# Antibody substitutions at the surface of a bacterial DUF5678 domain-containing protein

Target sequence: MKAIDMTPIIKKYPGYFVALSYDRKEVLGKGHTPEEALEEANKKGYKDPILTKIPNENRSYLLCSRLNSHT

Starting Fv: VH: EVQLVESGGGLVQPGGSLRLSCAASGFTSDDPDVHWVRQAPGKGLEWLGEIFTLVNYIDYADSVKGRFTISADTSKNTAYLQMNSLRAEDTAVYYCARVDEDIKGPYLAYWGQGTLVTVSS VL: DIQMTQSPSSLSASVGDRVTITCRASQDIRSDLAWYQQKPGKAPKLLIYSASSLQSGVPSRFSGSGSGTDFTLTISSLQPEDFATYYCQQIYRSPDTFGQGTKVEIK

Modelled complex:
Amino acid sequence: MKAIDMTPIIKKYPGYFVALSYDRKEVLGKGHTPEEALEEANKKGYKDPILTKIPNENRSYLLCSRLNSHT
Amino acid sequence: EVQLVESGGGLVQPGGSLRLSCAASGFTSDDPDVHWVRQAPGKGLEWLGEIFTLVNYIDYADSVKGRFTISADTSKNTAYLQMNSLRAEDTAVYYCARVDEDIKGPYLAYWGQGTLVTVSS
Amino acid sequence: DIQMTQSPSSLSASVGDRVTITCRASQDIRSDLAWYQQKPGKAPKLLIYSASSLQSGVPSRFSGSGSGTDFTLTISSLQPEDFATYYCQQIYRSPDTFGQGTKVEIK
């Protein structure tokens, strides 16, 4: 099963909370608070989505840059 | 070199249905974030909804929720707006727009030319 | 829903004038605001993103400022090609609402 490249969503919605499907492939709701993301998912009929936070920065990219600089 | 082209507009009677297409070319991303925006004659811009295909995130403005459906076929680089139960107040130019993947945030940098939908008896 | 209110609804100005258009959000949207220019018969064109960042290819006489609820688009020296309607848009929370527009007419 292919991993989703999260770079586009990190770039678009840094620091957002997202409500994910059980398989973590779909975003069912988003918001600036966990409550907003959950509310959107619940309005769409999803009772128990997985809540997570999108990084504020492209942490993988920034960490790579810092590691390349330090190492 | 990037282009968005809307099609499928026309004259339709109230209660009718119409499907608009937004064909993209010249973009490097296979997973677009596509928005639909309309403008009634002589009026301002109204955001209708979006589809972000990477994660199948779809949302609608309340004014069209339940009547309009946004979808995409990424293999054809095309997004769709299915409009049902059309009313006279749905008369507008319909634009599709895409987010610029080179800037931070979901800002609408690329727009099609628009397609006119007229809902009239 | 977040309402975006632009002021003024229209204005007339002379070439060379400094033009200021304001946009007020009904709640805090941080800096999640865009400005668009639309000429008659054309699609909107993105001018400013993130409240103050100039889009590529846009003349430097355009600038944006503000955060929170109050935002300003400034044209430092109005040119004849700047005759258009200007819209703000918030992208802080769906639905991504637009302001009602400000029509700028060149005297």

The site on this DUF5678 protein includes a helix carrying P8, I9, K11 and K12, the nearby residues Y13, V27, K30 and H32, and a helical stretch with E36, E40 and K44. In the starting Fv, CDR-H2 lies across P8, I9 and V27, CDR-H3 meets K11 and Y13, and the light chain sits around H32.

Antibody residues are marked HC or LC, and residues with neither label belong to the target. Numbering is sequential along each chain. Every variant is built on the template, meaning the best design so far. All structures and binding outcomes here are predictions, with no experiment behind them.

## CDR-H2 and the surrounding loops

Variant 1 combines HC E50R, HC D59N and LC R30Y. In the template, HC E50 hydrogen bonds to Y13, HC D59 sits near the like-charged E40, and LC R30 hydrogen bonds to H32. Computed binding goes down sharply, and no reliable complex emerges. An arginine near K30 may be repelled, but the substitutions cannot be judged separately.

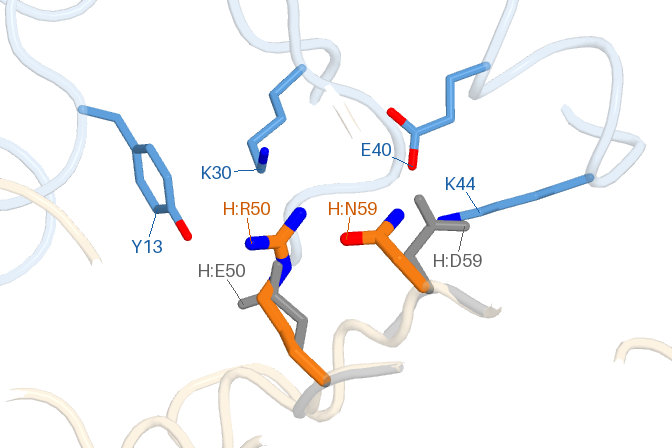
HC D59N and HC E50R are laid onto the template's pose near Y13, K30, E40 and K44, with old side chains gray, new ones orange and target residues blue. Only one of the repeated predictions is pictured each time, with dashes for its possible hydrogen bonds; a bond that most other predictions lack is treated as absent in the text.

Variant 2 makes HC F52L, HC N56R and HC I103D. The phenylalanine rests against P8, I9, K12 and Y13, the asparagine hydrogen bonds to E26, and the isoleucine grazes K11. This scores far below the template. Its placement is too uncertain to read contacts from, though losing the broad aromatic surface is one plausible cost.

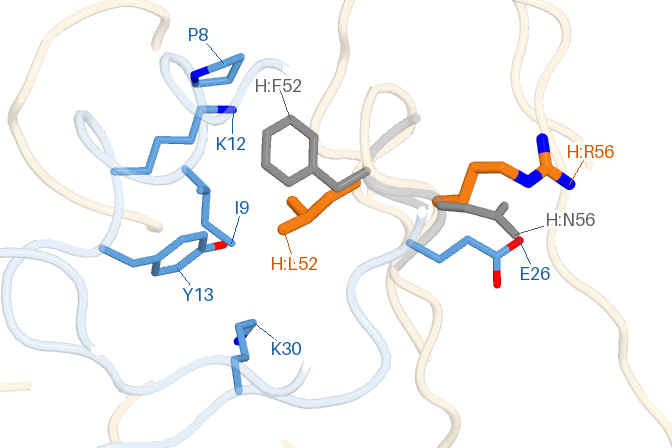
HC F52L and HC N56R are shown with P8, I9, K12, Y13 and E26.

Variant 3 replaces that same ring on its own, with HC F52I. Computed binding goes down. Isoleucine only brushes P8, I9 and Y13, and CDR-H3 trades its backbone hydrogen bonding at K11 for K12. A shorter, branched hydrophobe probably covers less of this surface while offering nothing in exchange.

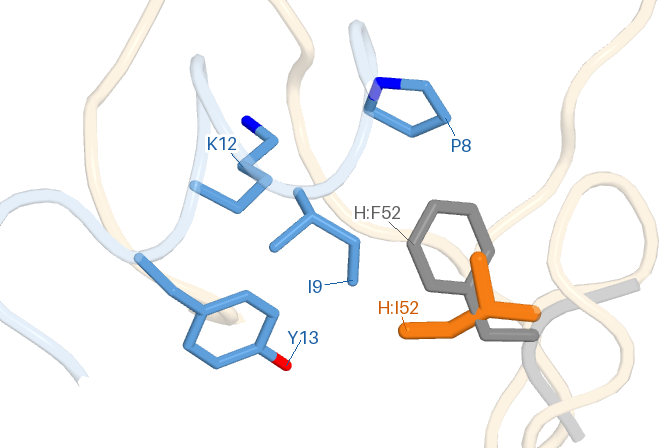
HC F52I is shown beside P8, I9, K12 and Y13.

## CDR-L3 and the heavy-chain contacts around P8 and K12

Variant 4 carries HC L54A, LC Y92T and LC D96Y. HC L54 lies against I4 and P8. LC Y92 leans on H32 and hydrogen bonds through its backbone to Y16 and H32, while LC D96 has no lasting target contact. The variant scores above the template and replaces it.

HC A54 still touches P8, and HC V55 takes over the I4 contact. LC T92 hydrogen bonds to H32, and LC Y96 now hydrogen bonds to K30. Putting an idle position to use may help, although the gain belongs to the set as a whole.

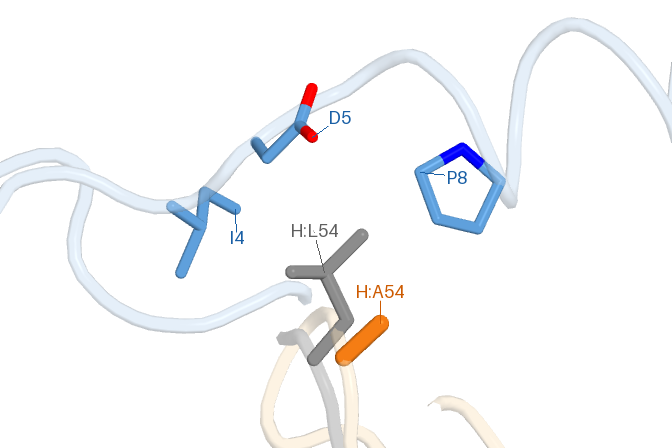
HC L54A is shown with I4, D5 and P8.

Variant 5 introduces HC K104R, HC G105P and LC R93Y. HC K104 touches P14 and pairs with target E57, HC G105 makes a backbone hydrogen bond with K12, and LC R93 lies against E36 while forming a salt bridge with E39. Computed binding goes down steeply, leaving no dependable pose. Proline lacks an amide hydrogen and restricts the backbone, so it may disrupt the loop, while tyrosine cannot supply the arginine's charge.

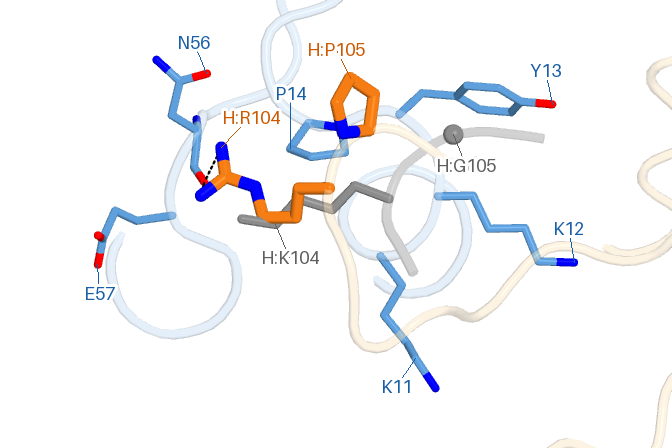
HC K104R and HC G105P are shown near target K11, K12, Y13, P14 and E57.

Variant 6 is LC I91T, at a position that only skims Y16. Computed binding goes up, and this becomes the template. Threonine touches Y16 just as lightly, and HC G105 loses some hydrogen bonding to K12, so the contacts do not explain the gain.

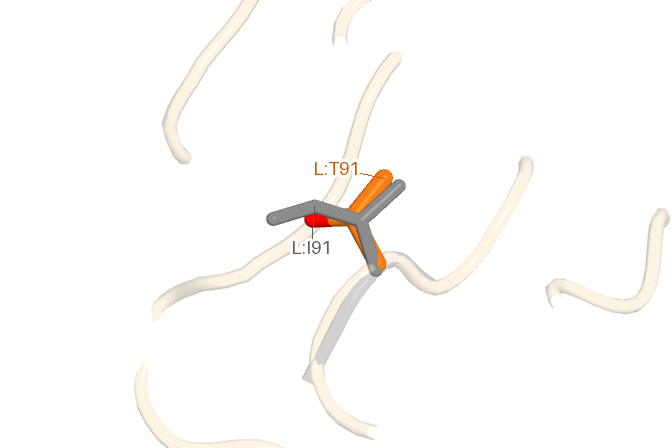
LC I91T is shown with no target residue close enough to draw.

In variant 7, HC D31T replaces a CDR-H1 aspartate that rests on P8. The result is far below the template. Threonine makes no persistent contact, and HC V55 comes away from I4 and I9. The aspartate may help seat the neighboring CDR-H2, which would account for so large an effect.

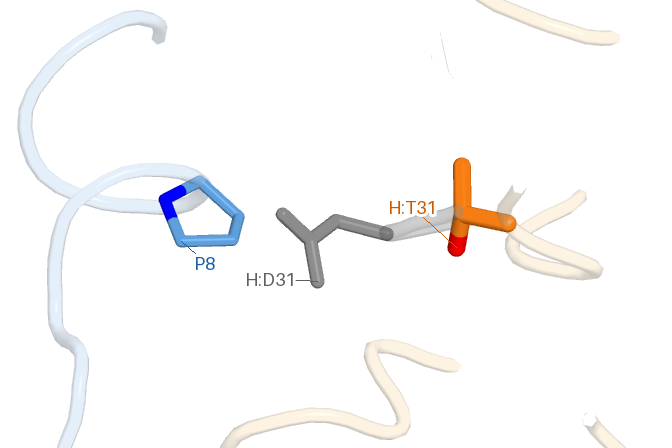
HC D31T is shown next to P8.

Variant 8, LC Y96F, removes the hydroxyl from the tyrosine that hydrogen bonds to K30. It scores below the template. The remaining ring hardly reaches the lysine, suggesting that this position needs both the length of tyrosine and its polar tip.

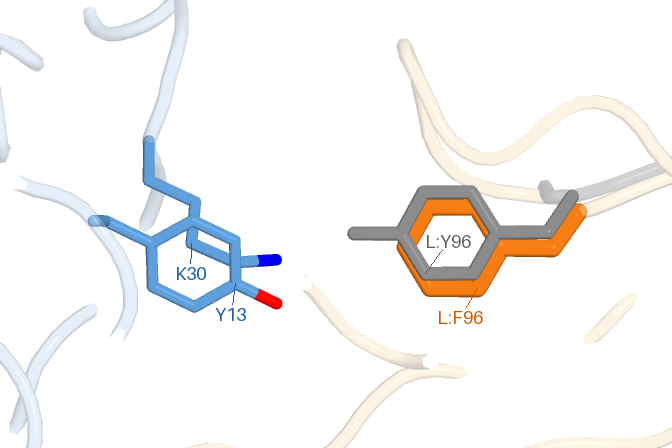
LC Y96F is shown with Y13 and K30.

## The heavy chain against I9, K12 and V27

Variant 9 is HC V55M. The valine contacts I4, I9 and V27, and its backbone pairs with that of V27. Computed binding stays about level, so the template is kept. Methionine retains the backbone bond and the I9 and V27 contacts, and exchanges I4 for Y13 and K30. Meanwhile HC F52 loses its packing against P8 and I9. These large side chains may compete for room, cancelling any benefit.

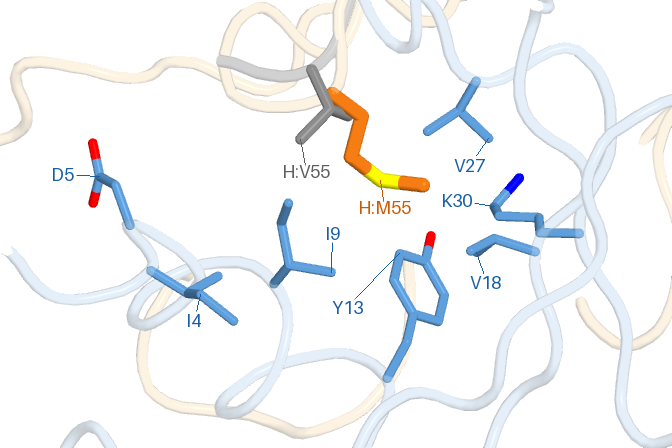
HC V55M is shown among I4, I9, Y13, V27 and K30.

Variant 10 pairs HC V55M with HC F52D, replacing both that valine and the ring lying on P8 and I9. It scores above the template, and both substitutions carry forward.

HC M55 again reaches I9, Y13, V27 and K30. HC D52 forms a salt bridge with K12, and HC D31 gains one with K2. Since methionine alone is neutral, the aspartate makes the difference in this background, though it is untested without methionine. The likely division of labor is that methionine covers the hydrophobic patch while aspartate supplies a charge pair, which isoleucine at HC 52 cannot do.

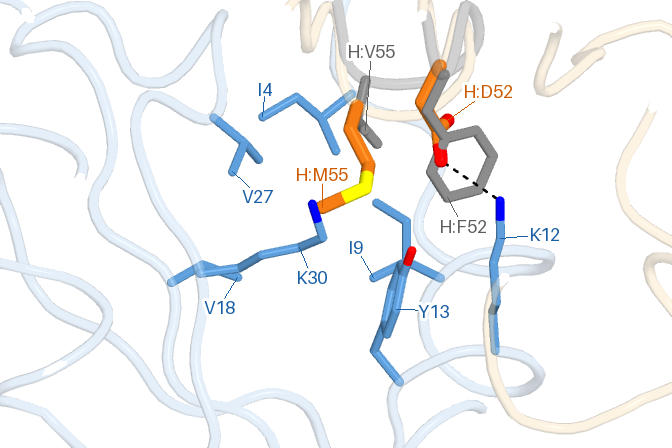
HC V55M and HC F52D are shown with I9, K12, Y13, V27 and K30.

Variant 11 makes HC Y57R, HC I103W and HC P106Y. HC Y57 lies against V27 and E40 and hydrogen bonds to K30 and E40. HC I103 lightly touches K11 and K12, and HC P106 sits on Y13. Computed binding goes far down, with no trustworthy docking. Arginine could suit E40 yet repel K30, and the added aromatic bulk could crowd CDR-H3.

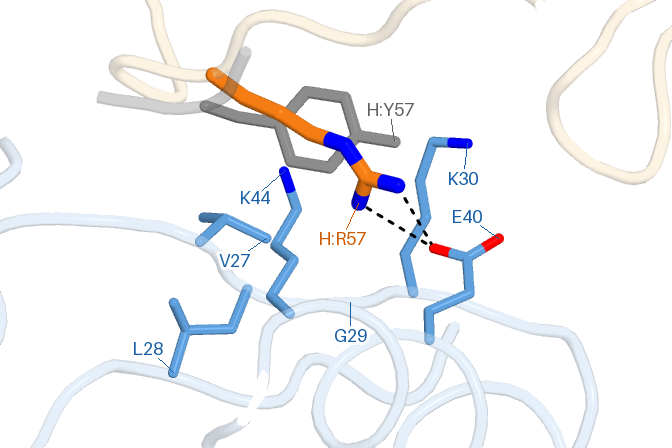
HC Y57R is shown near V27, K30, E40 and K44.

Variant 12 combines HC D33I, HC A54N and HC K104E. HC D33 forms a salt bridge with K12, HC A54 touches P8 and pairs with the backbone of D5, and HC K104 contacts P14. This one scores below the template.

HC N54 keeps the alanine's contacts and adds I9, and HC E104 still meets P14. HC I33 merely rests against K12, however, and the HC D52 salt bridge disappears too. Depriving K12 of its acidic partners is a likely cost, despite new salt bridges to K30 and K44.

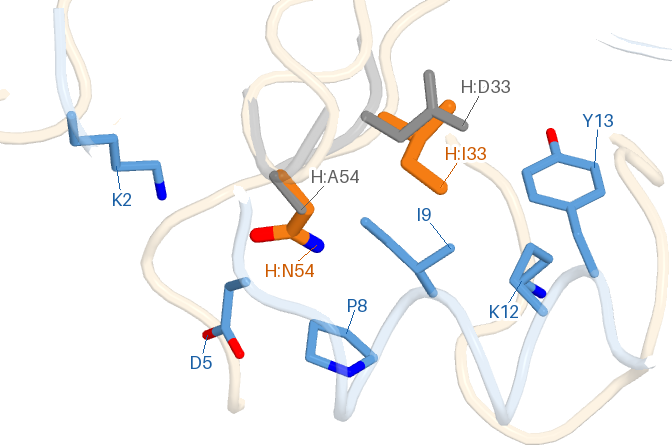
HC A54N and HC D33I are shown with D5, P8, I9 and K12.

Variant 13 carries HC M55I, HC I103L and LC R30K. The methionine spans I9, Y13, V27 and K30, HC I103 grazes K11 and K12, and LC R30 lies on H32 while pairing with E36. Computed binding goes down. HC I55 reverts to the valine's contacts, HC L103 has no steady partner, and LC K30 keeps H32 without the salt bridge. Shorter reach at HC 55, the missing charge pair, or both may be responsible.

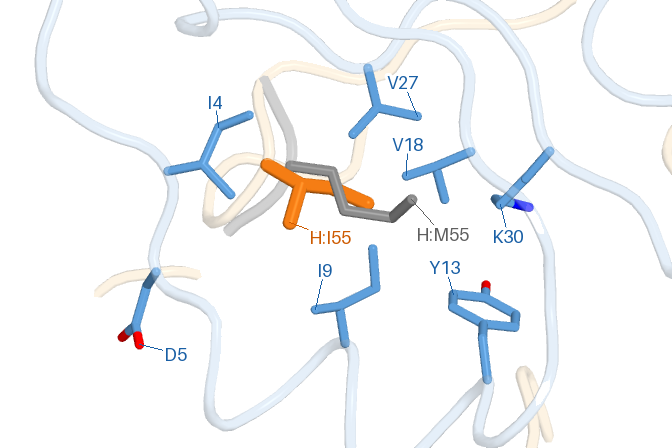
HC M55I is shown among I4, I9, Y13, V27 and K30.

## CDR-H2 between D5 and K30

Variant 14 is HC A54K, changing the alanine that touches P8 and bonds to the D5 backbone. It scores below the template. Lysine preserves those contacts but forms no salt bridge with D5, and HC D31 stops packing against D5. The longer side chain seems to disturb a neighbor without gaining a partner.

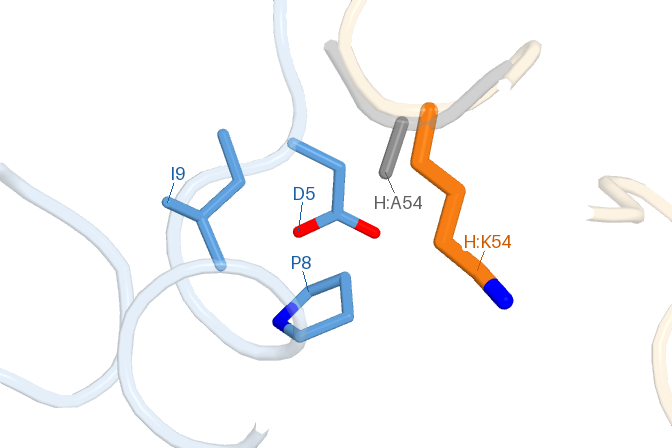
HC A54K is shown beside D5, P8 and I9.

Variant 15 changes the same alanine with HC A54R. Computed binding goes down here too. Arginine keeps the backbone bond and P8 contact and lies against D5, while HC D31 again loses its packing there. Apparently a nearby acid is not enough to make a long basic residue worthwhile.

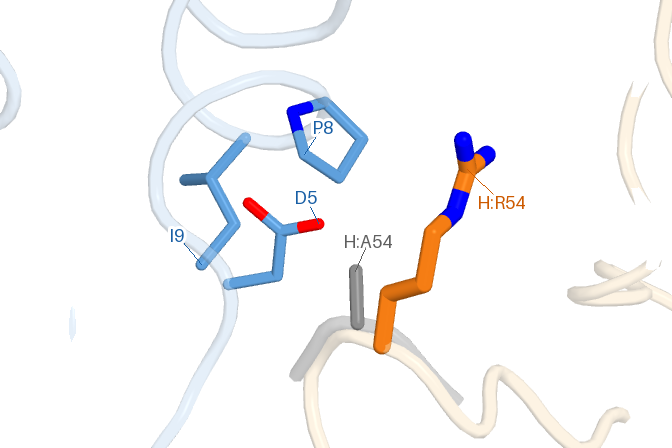
HC A54R is shown beside D5, P8 and I9.

Variant 16 joins HC A54Y, at the P8 contact, with HC Y57E, at the tyrosine linking V27, K30 and E40. It lands far below the template and has no credible bound arrangement. Bulk at HC 54 may interfere, and glutamate at HC 57 would remove the ring while bringing a negative charge toward E40.

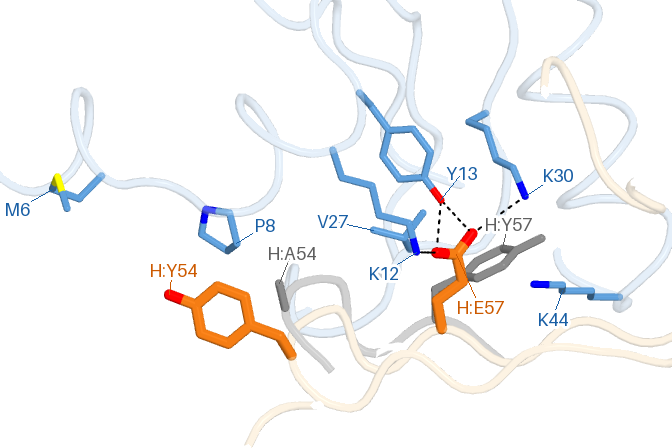
HC Y57E and HC A54Y are shown with P8, Y13, V27, K30 and K44.

Variant 17, HC D52E, adds a methylene to the acid paired with K12. Computed binding goes down a long way. Glutamate contacts and hydrogen bonds to Y13 and pairs with K30 instead of K12, while HC P106 loses its hold on Y13. The placement of the carboxylate appears to matter, beyond its charge alone.

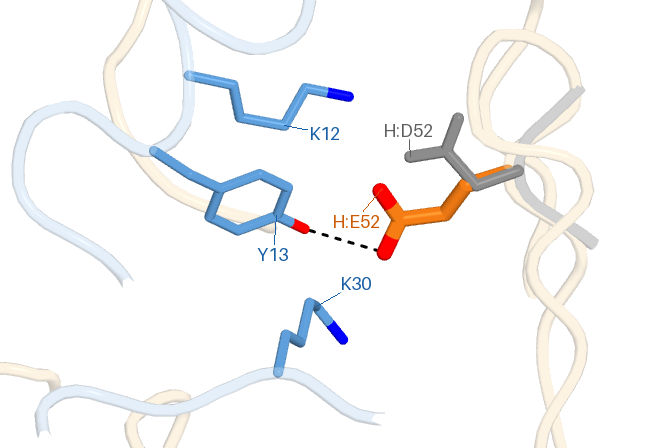
HC D52E is shown with K12, Y13 and K30.

## The whole interface

The best design is variant 10, which scores far above the starting Fv and has a confidently predicted interface. It carries HC F52D, HC L54A, HC V55M, LC I91T, LC Y92T and LC D96Y.

Its sequence: VH: EVQLVESGGGLVQPGGSLRLSCAASGFTSDDPDVHWVRQAPGKGLEWLGEIDTAMNYIDYADSVKGRFTISADTSKNTAYLQMNSLRAEDTAVYYCARVDEDIKGPYLAYWGQGTLVTVSS VL: DIQMTQSPSSLSASVGDRVTITCRASQDIRSDLAWYQQKPGKAPKLLIYSASSLQSGVPSRFSGSGSGTDFTLTISSLQPEDFATYYCQQTTRSPYTFGQGTKVEIK

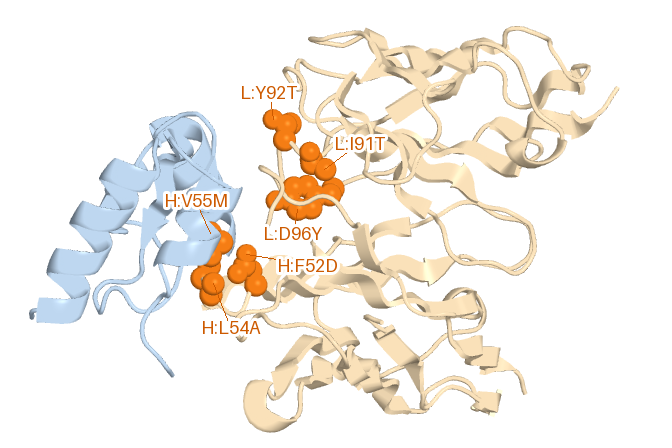
The complete complex shows the target in pale blue and the Fv in pale orange, with side chains that differ from the start as orange spheres.

The predictions favor an interface centered on CDR-H2, whose backbone pairs with D5 and V27. They prefer a small residue at HC 54, methionine at HC 55 together with aspartate at HC 52, and tyrosine at HC 57 between K30 and E40. Short acids suit the target's N-terminal lysines, with HC D33 and HC D52 at K12 and HC D31 at K2.

On the light chain, the favored residues are tyrosine at LC 96 for its hydrogen bond to K30, and threonine at LC 91 for reasons that remain unclear. LC T92 at H32, LC R30 at E36, LC R93 at E39, and HC G105 and HC P106 along K12 and Y13 also look worth keeping, though the evidence comes only from combined substitutions.

The predictions argue against long basic side chains at HC 54, threonine at HC 31, glutamate or isoleucine at HC 52, and phenylalanine at LC 96. Even a conservative substitution can lower computed binding here when it moves or removes the group that meets the target.